Designing a minibinder for an Amycolatopsis winged helix-turn-helix regulator

The starting design is a three-helix, 73-residue minibinder that rests mainly through its second helix on the target, a winged helix-turn-helix transcriptional regulator from Amycolatopsis.

Target: MLLNIYHGGHELFAGRLMNAVESRTDLIQAISGKWTFTVMAALHRREIGFSELLAETEMEPKQMVRVLERLRQFGLVERFVPSVNSSWRPRYRLSEIGSEVLVRTGEIAAAWAESTGRKNFFSDTADCGTQ

Starting binder: MTKEEYERLLKILYERGVKRFKEKFGRPPSPEENRWIYDLLEDLHGEYKVESEEDLEKALKAFEKYLDKYEKN

A model of the two together, with the target as the first chain:
Amino acid sequence: MLLNIYHGGHELFAGRLMNAVESRTDLIQAISGKWTFTVMAALHRREIGFSELLAETEMEPKQMVRVLERLRQFGLVERFVPSVNSSWRPRYRLSEIGSEVLVRTGEIAAAWAESTGRKNFFSDTADCGTQ
Amino acid sequence: MTKEEYERLLKILYERGVKRFKEKFGRPPSPEENRWIYDLLEDLHGEYKVESEEDLEKALKAFEKYLDKYEKN
């Protein structure tokens, strides 16, 4: 979003930019956890339940609860209980904005890594000696 | 099954799971532990389509495998 601390009609625009700065801080806090993108990537592929998330990520259950609670609190993940054939199994999925956050942060991270030479661990340290 | 029956069986499953936790670790679960236990048992309830005593026991056996891994680390 544009920084809009200009006078006049820009007061409304500046208010939106200041909210965007605070929202950016909140968003970064929501997604800064070690396991956050691991969980989001698992949910990007399909809607799944708690035990399936544990199996796919190999995370400890308390870590999963913390990550899911945070992602739900910030609107990036949704929990729902489909009532089909008397099976009331809770499922998790990315929200629409959660999917966008996952994709866009991946694009930004890739651009940042390419721009700064952070491609992978061995490429930057072991292989760069021969390049 | 009805929503009432689902909730009743889930409550039974949860109570039995907490009992298994207490038996294994010699104490009740902490509040944080109760949160993942409930989420896990709720998911296992649906996975095993718990409707009978046999289903409850299968779900509890699956839960116990998570308990076995919990304190090793």

Along that helix, the binder's W36 and L40 meet a helical target surface around F50 and P61, while its acidic side chains pair with target arginines. The binder's first helix reaches W88 in a target loop, and its third touches target L54. All structures and binding outcomes here are computed, not measured. Each variant mutates the baseline, meaning the best binder so far.

1. Problem: Binder E32, R35 and E42 form salt bridges with target R66, E69 and R79, respectively. What does E32T/R35E/E42D do? Solution: It is predicted to destabilize the complex greatly, and no reliable pose emerges. Removing one charge pair and making another repulsive probably contributes.

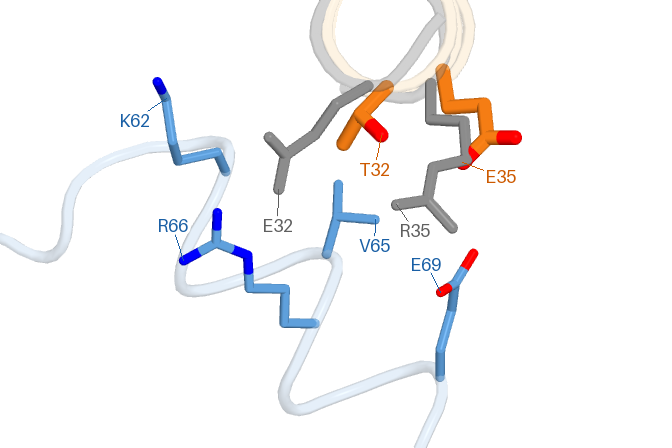
E32T/R35E, laid onto the baseline's pose, with old side chains gray, new ones orange, and target K62, V65, R66 and E69 blue. Dashes in these pictures mark polar contacts in a single prediction; only those that persist from model to model count as bonds in the text.

2. Problem: E32R/E42Y/Y66W replaces the same two acids and enlarges binder Y66, which touches target L54. How does it fare? Solution: It underperforms badly in silico, with no dependable pose. Both target arginines would lose their partners, and R66 might repel the new arginine.

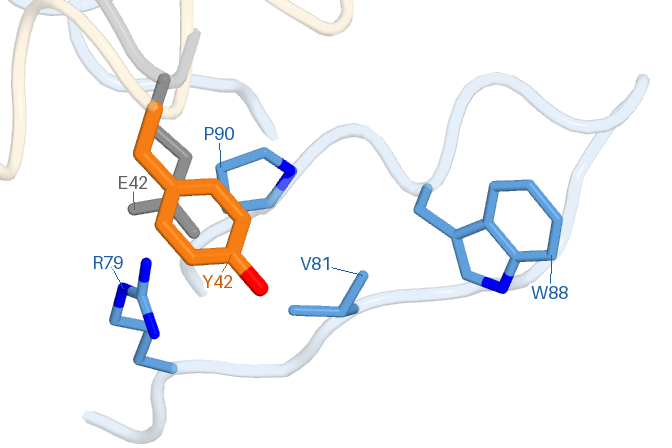
E42Y beside target R79, V81, W88 and P90.

3. Problem: Binder M1 grazes target S86 and W88, E42 pairs with target R79, and E47 engages target S51 and R89. Is M1Y/E42H/E47D favorable? Solution: It is computed to be highly unfavorable. Its placement is uncertain, so weaker charge pairing is only a plausible cause.

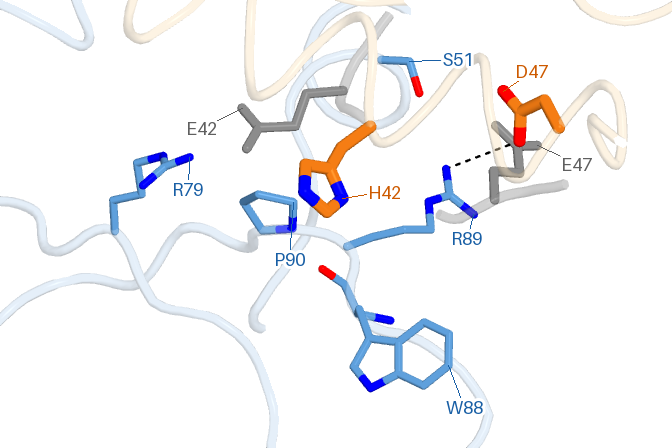
E42H/E47D near target S51, R79 and R89.

4. Problem: Binder K3 and Y6 lie against target W88, with Y6 hydrogen bonding to its backbone, while Y66 meets target L54. What follows from K3E/Y6R/Y66L? Solution: Binding is predicted to be severely impaired. No clear pose forms, perhaps because two aromatic contacts are removed together.

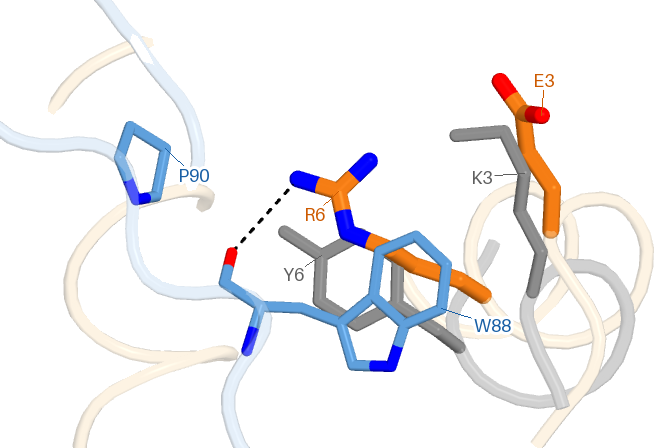
K3E/Y6R with target W88 and P90.

5. Problem: Binder D43 and E47 both hydrogen bond to target S51 and pair with target R89. What if they change alongside the partner of target R66, in E32W/D43E/E47L? Solution: The predicted complex is much less stable and has no settled geometry. Disruption of this polar network is a likely reason.

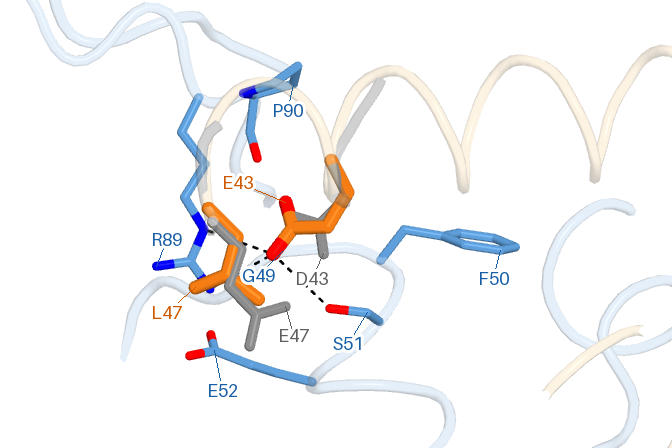
D43E/E47L around target G49, F50, S51 and R89.

6. Problem: Binder E42 contacts target R79 and P90, and Y70, near the binder's end, brushes target K62. Does E42D/Y70F help? Solution: It underperforms in silico. D42 keeps both contacts, F70 has no lasting one, and binder Y66 gains target S51. The contacts do not clearly explain the decline.

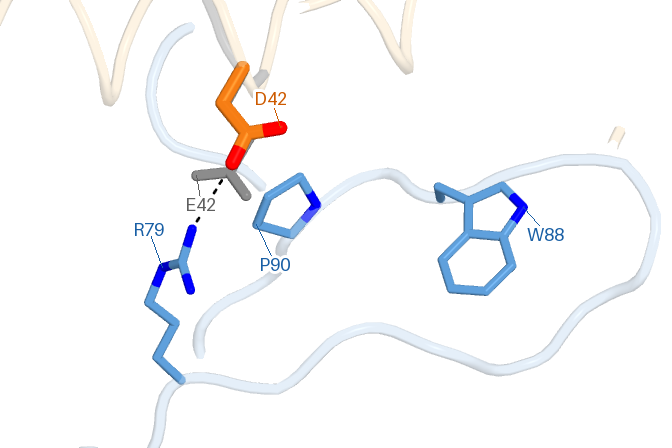
E42D beside target R79, W88 and P90.

7. Problem: E32P/E42M makes the partners of target R66 and R79 nonpolar. What happens? Solution: The change is computed to be very unfavorable, leaving the pose unresolved. Neither residue can form a salt bridge, and proline may also disturb the second helix.

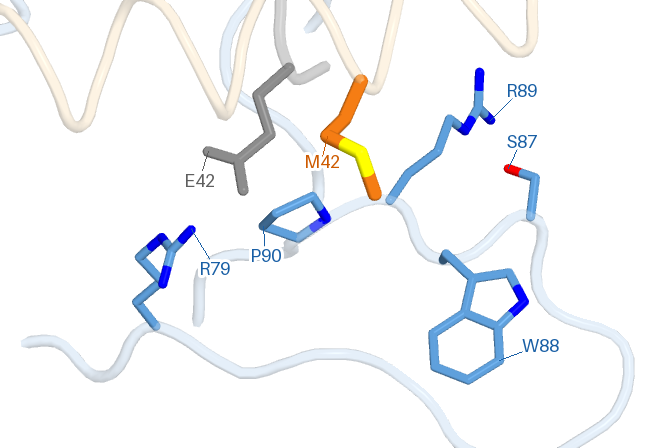
E42M near target R79, W88 and P90.

8. Problem: Binder D39, L40 and D43 all touch target F50, and the latter two also meet target S51. How does D39L/L40M/D43M compare? Solution: It falls far below the baseline in silico, without a trustworthy pose. Methionine cannot reproduce the side-chain hydrogen bonds of D43, which may be the main cost.

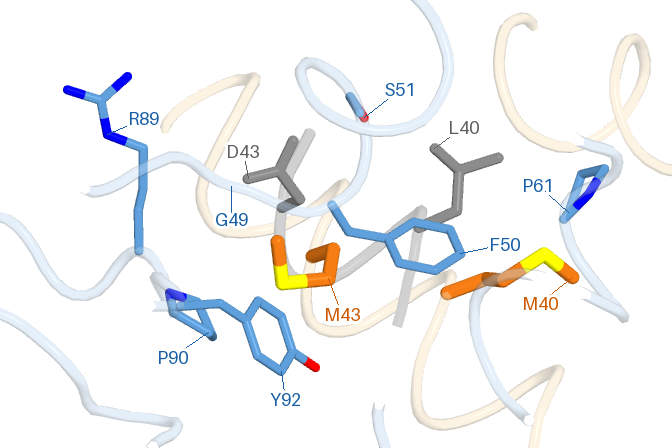
L40M/D43M around target F50, S51 and R89.

9. Problem: Binder D39 lies against target F50, and Y66 against target L54. What does D39L/Y66F do? Solution: It is predicted to stabilize the complex and becomes the baseline. L39 keeps target F50, and F66 touches target S51 and L54. Binder W36 gains target F50, and Y70 gains target P61. Leucine probably suits an aromatic neighbor better than a charged aspartate does, though neither mutation is tested alone.

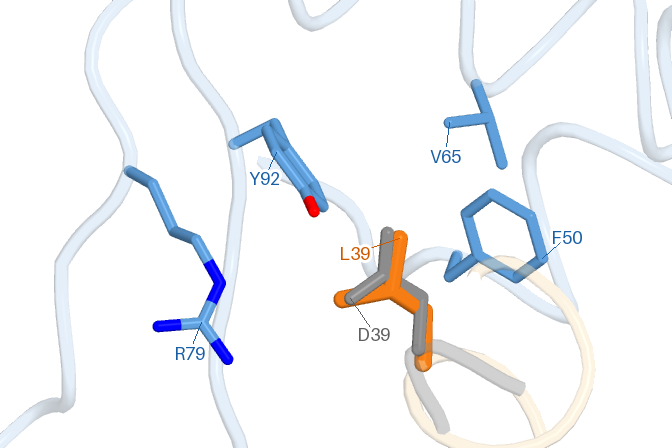
D39L among target F50, V65, R79 and Y92.

10. Problem: Binder L44 skims target S51, G46 skims the target loop from S87 to R89, and E71 has no regular partner. Is L44M/G46L/E71D favorable? Solution: It is computed to be strongly unfavorable. L46 contacts target W88 and R89, but binder D43 and E47 lose their salt bridges to R89. The added bulk may displace that arginine.

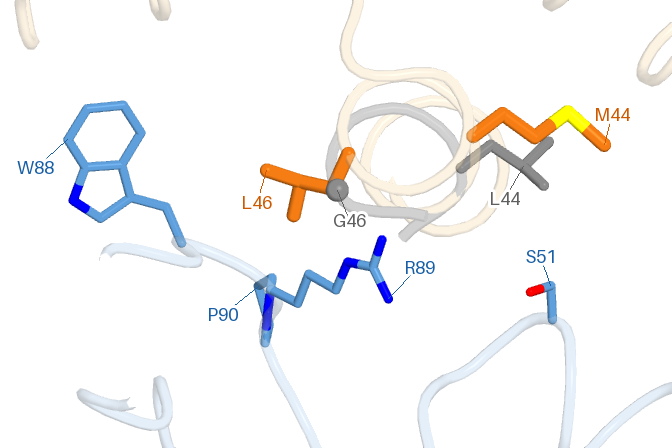
L44M/G46L with target S51, W88, R89 and P90.

11. Problem: Binder L40 rests on target F50 and S51, and E42 contacts target R79 and P90. How does L40V/E42I fare? Solution: It is predicted to impair binding sharply. V40 keeps only F50, I42 keeps only P90, and binder E47 loses its salt bridge. Reduced packing and lost charge pairing probably combine.

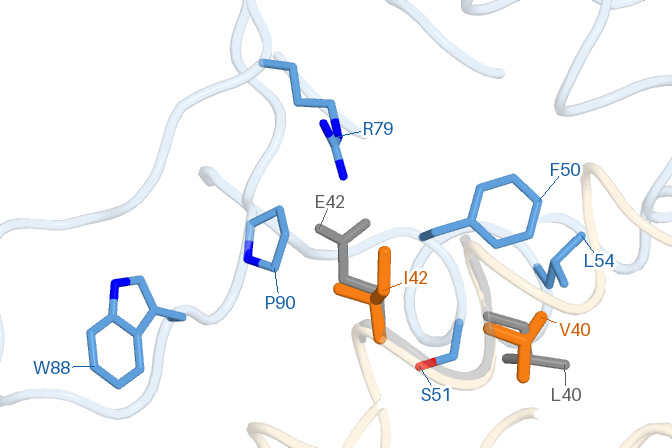
L40V/E42I near target F50, S51, R79 and P90.

12. Problem: L40H/E42Y/E71Q changes those same two positions and the binder's unengaged E71. What is the result? Solution: It underperforms heavily in silico. H40 adds a hydrogen bond to target S51, but Y42 cannot form the salt bridge to target R79, and binder E47 leaves target R89. The new bond apparently cannot compensate.

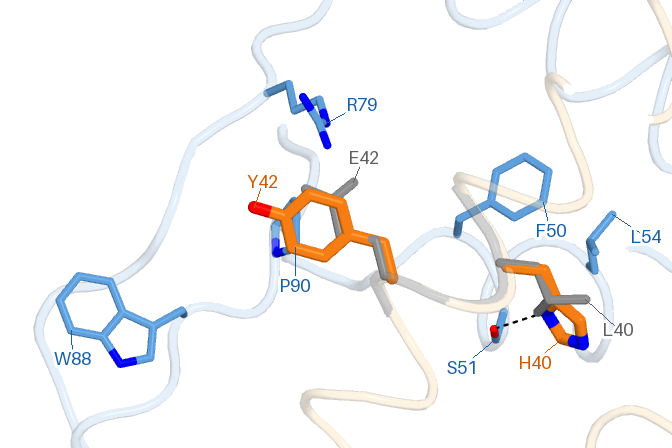
L40H/E42Y beside target F50, S51, R79 and P90.

13. Problem: Binder D43 hydrogen bonds to the target backbone at F50 and S51 and pairs with target R89, while E42 pairs with target R79. What does E42Y/D43E do? Solution: A large destabilization is predicted. E43 retains the hydrogen bonds and Y42 leans on R79, but neither forms a salt bridge, suggesting that contact alone cannot replace these charge pairs.

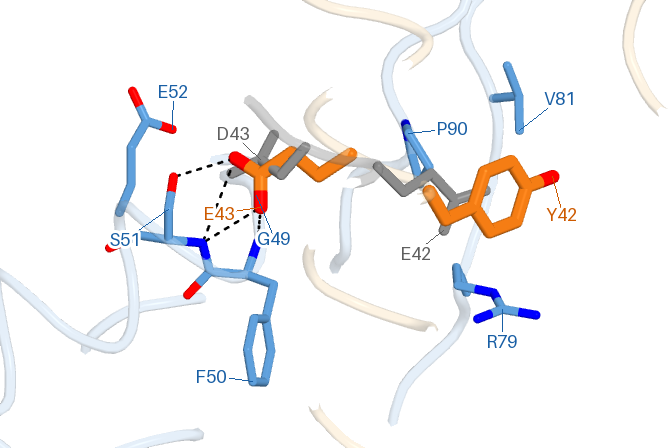
E42Y/D43E with target F50, S51, R79 and P90.

14. Problem: E32D/L39V/D43N shortens the binder residues touching target R66 and F50 and neutralizes an acid paired with target R89. Does it help? Solution: It is predicted to impair binding greatly, and no convincing pose appears. Both reach and charge may matter here.

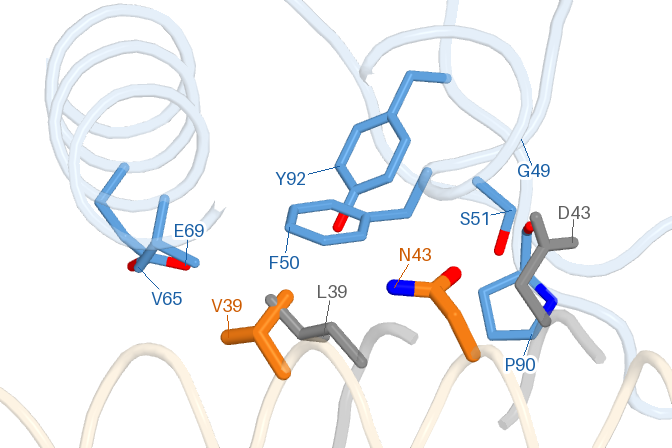
L39V/D43N among target G49, F50, S51 and V65.

15. Problem: Binder Y6 engages target W88, W36 spans target F50, P61 and K62, and L40 meets target F50 and S51. How does Y6R/W36Y/L40I compare? Solution: It is computed to be far less favorable. Y36 keeps the same partners, I40 trades S51 for target L54, and R6 touches W88 without the backbone hydrogen bond. That missing bond and the smaller ring at binder position 36 may both contribute.

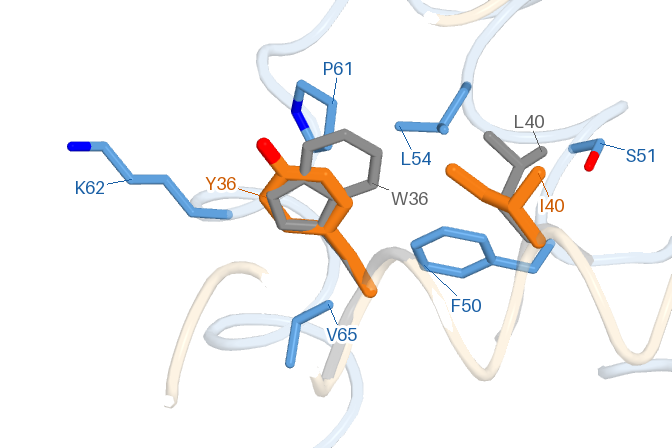
W36Y/L40I against target F50, L54, P61 and K62.

16. Problem: Binder E32 touches target K62 and pairs with target R66, while E42 pairs with target R79. What follows from E32Y/E42A? Solution: The variant underperforms by a wide margin in silico. Y32 hydrogen bonds to the target backbone at K62 and R66, and A42 still touches target P90. Losing both salt bridges probably outweighs the new bonds.

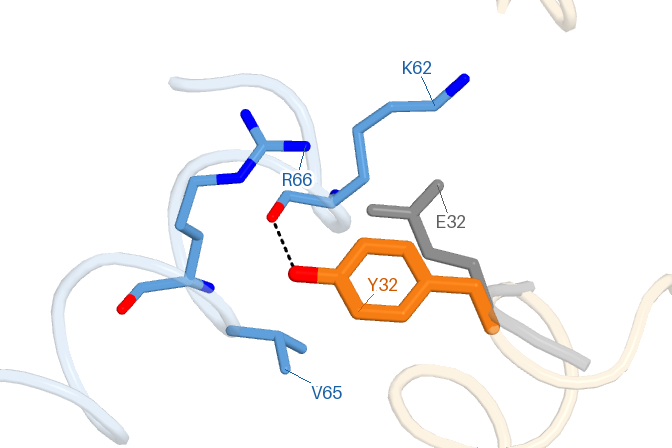
E32Y beside target K62, V65 and R66.

17. Problem: In this baseline, binder R35 only grazes target V65 and E69, and Y70 rests on target P61. Is R35L/Y70E favorable? Solution: It is computed to be unfavorable. L35 settles against V65, but E70 hardly reaches P61. Losing the ring against proline, or the positive charge near E69, could explain this.

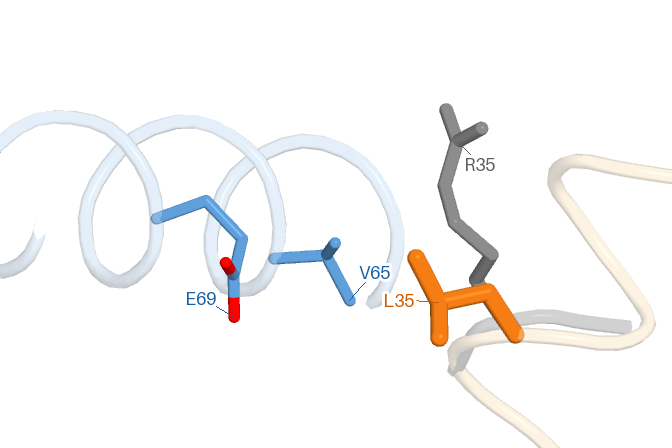
R35L with target V65 and E69.

18. Problem: Binder K3 brushes target W88, L40 contacts target F50 and S51, and E47 pairs with target R89. What does K3R/L40Y/E47K do? Solution: It is predicted to improve binding and becomes the baseline. R3 lies against W88, Y40 keeps both partners and adds target L54, and K47 touches R89 without a salt bridge. Broader packing plausibly outweighs the lost pair, although no single mutation can be credited.

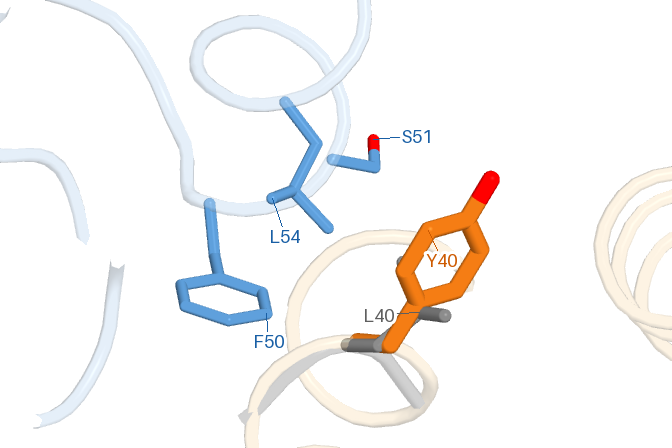
L40Y against target F50, S51 and L54.

The best design carries K3R/D39L/L40Y/E47K/Y66F. It far outperforms the starting binder in silico, and its interface is modelled with confidence.

Final binder: MTREEYERLLKILYERGVKRFKEKFGRPPSPEENRWIYLYLEDLHGKYKVESEEDLEKALKAFEKFLDKYEKN

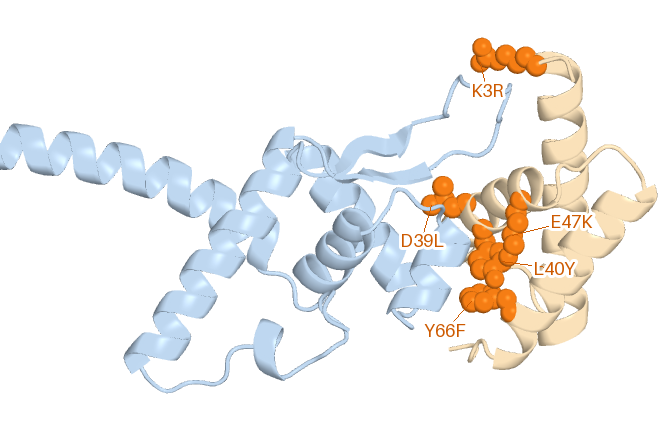
The whole final complex, with the target pale blue, the binder pale orange, and side chains that differ from the start as orange spheres.

The predictions favor a binder that combines nonpolar packing with precisely placed acids. Binder W36, L39, Y40, F66 and Y70 cover the target patch formed by F50, L54 and P61. Binder E32 and E42 pair with target R66 and R79, while the short acid D43 holds target S51, the nearby backbone and R89. At target W88, the favored binder offers Y6 for packing and a backbone hydrogen bond, with R3 alongside, and its R35 complements target E69.

The predictions argue against replacing binder E32, E42 or D43, even with another acid, and against adding bulk at G46, although every such mutation is tested together with others. An acid at binder position 47, by contrast, appears dispensable.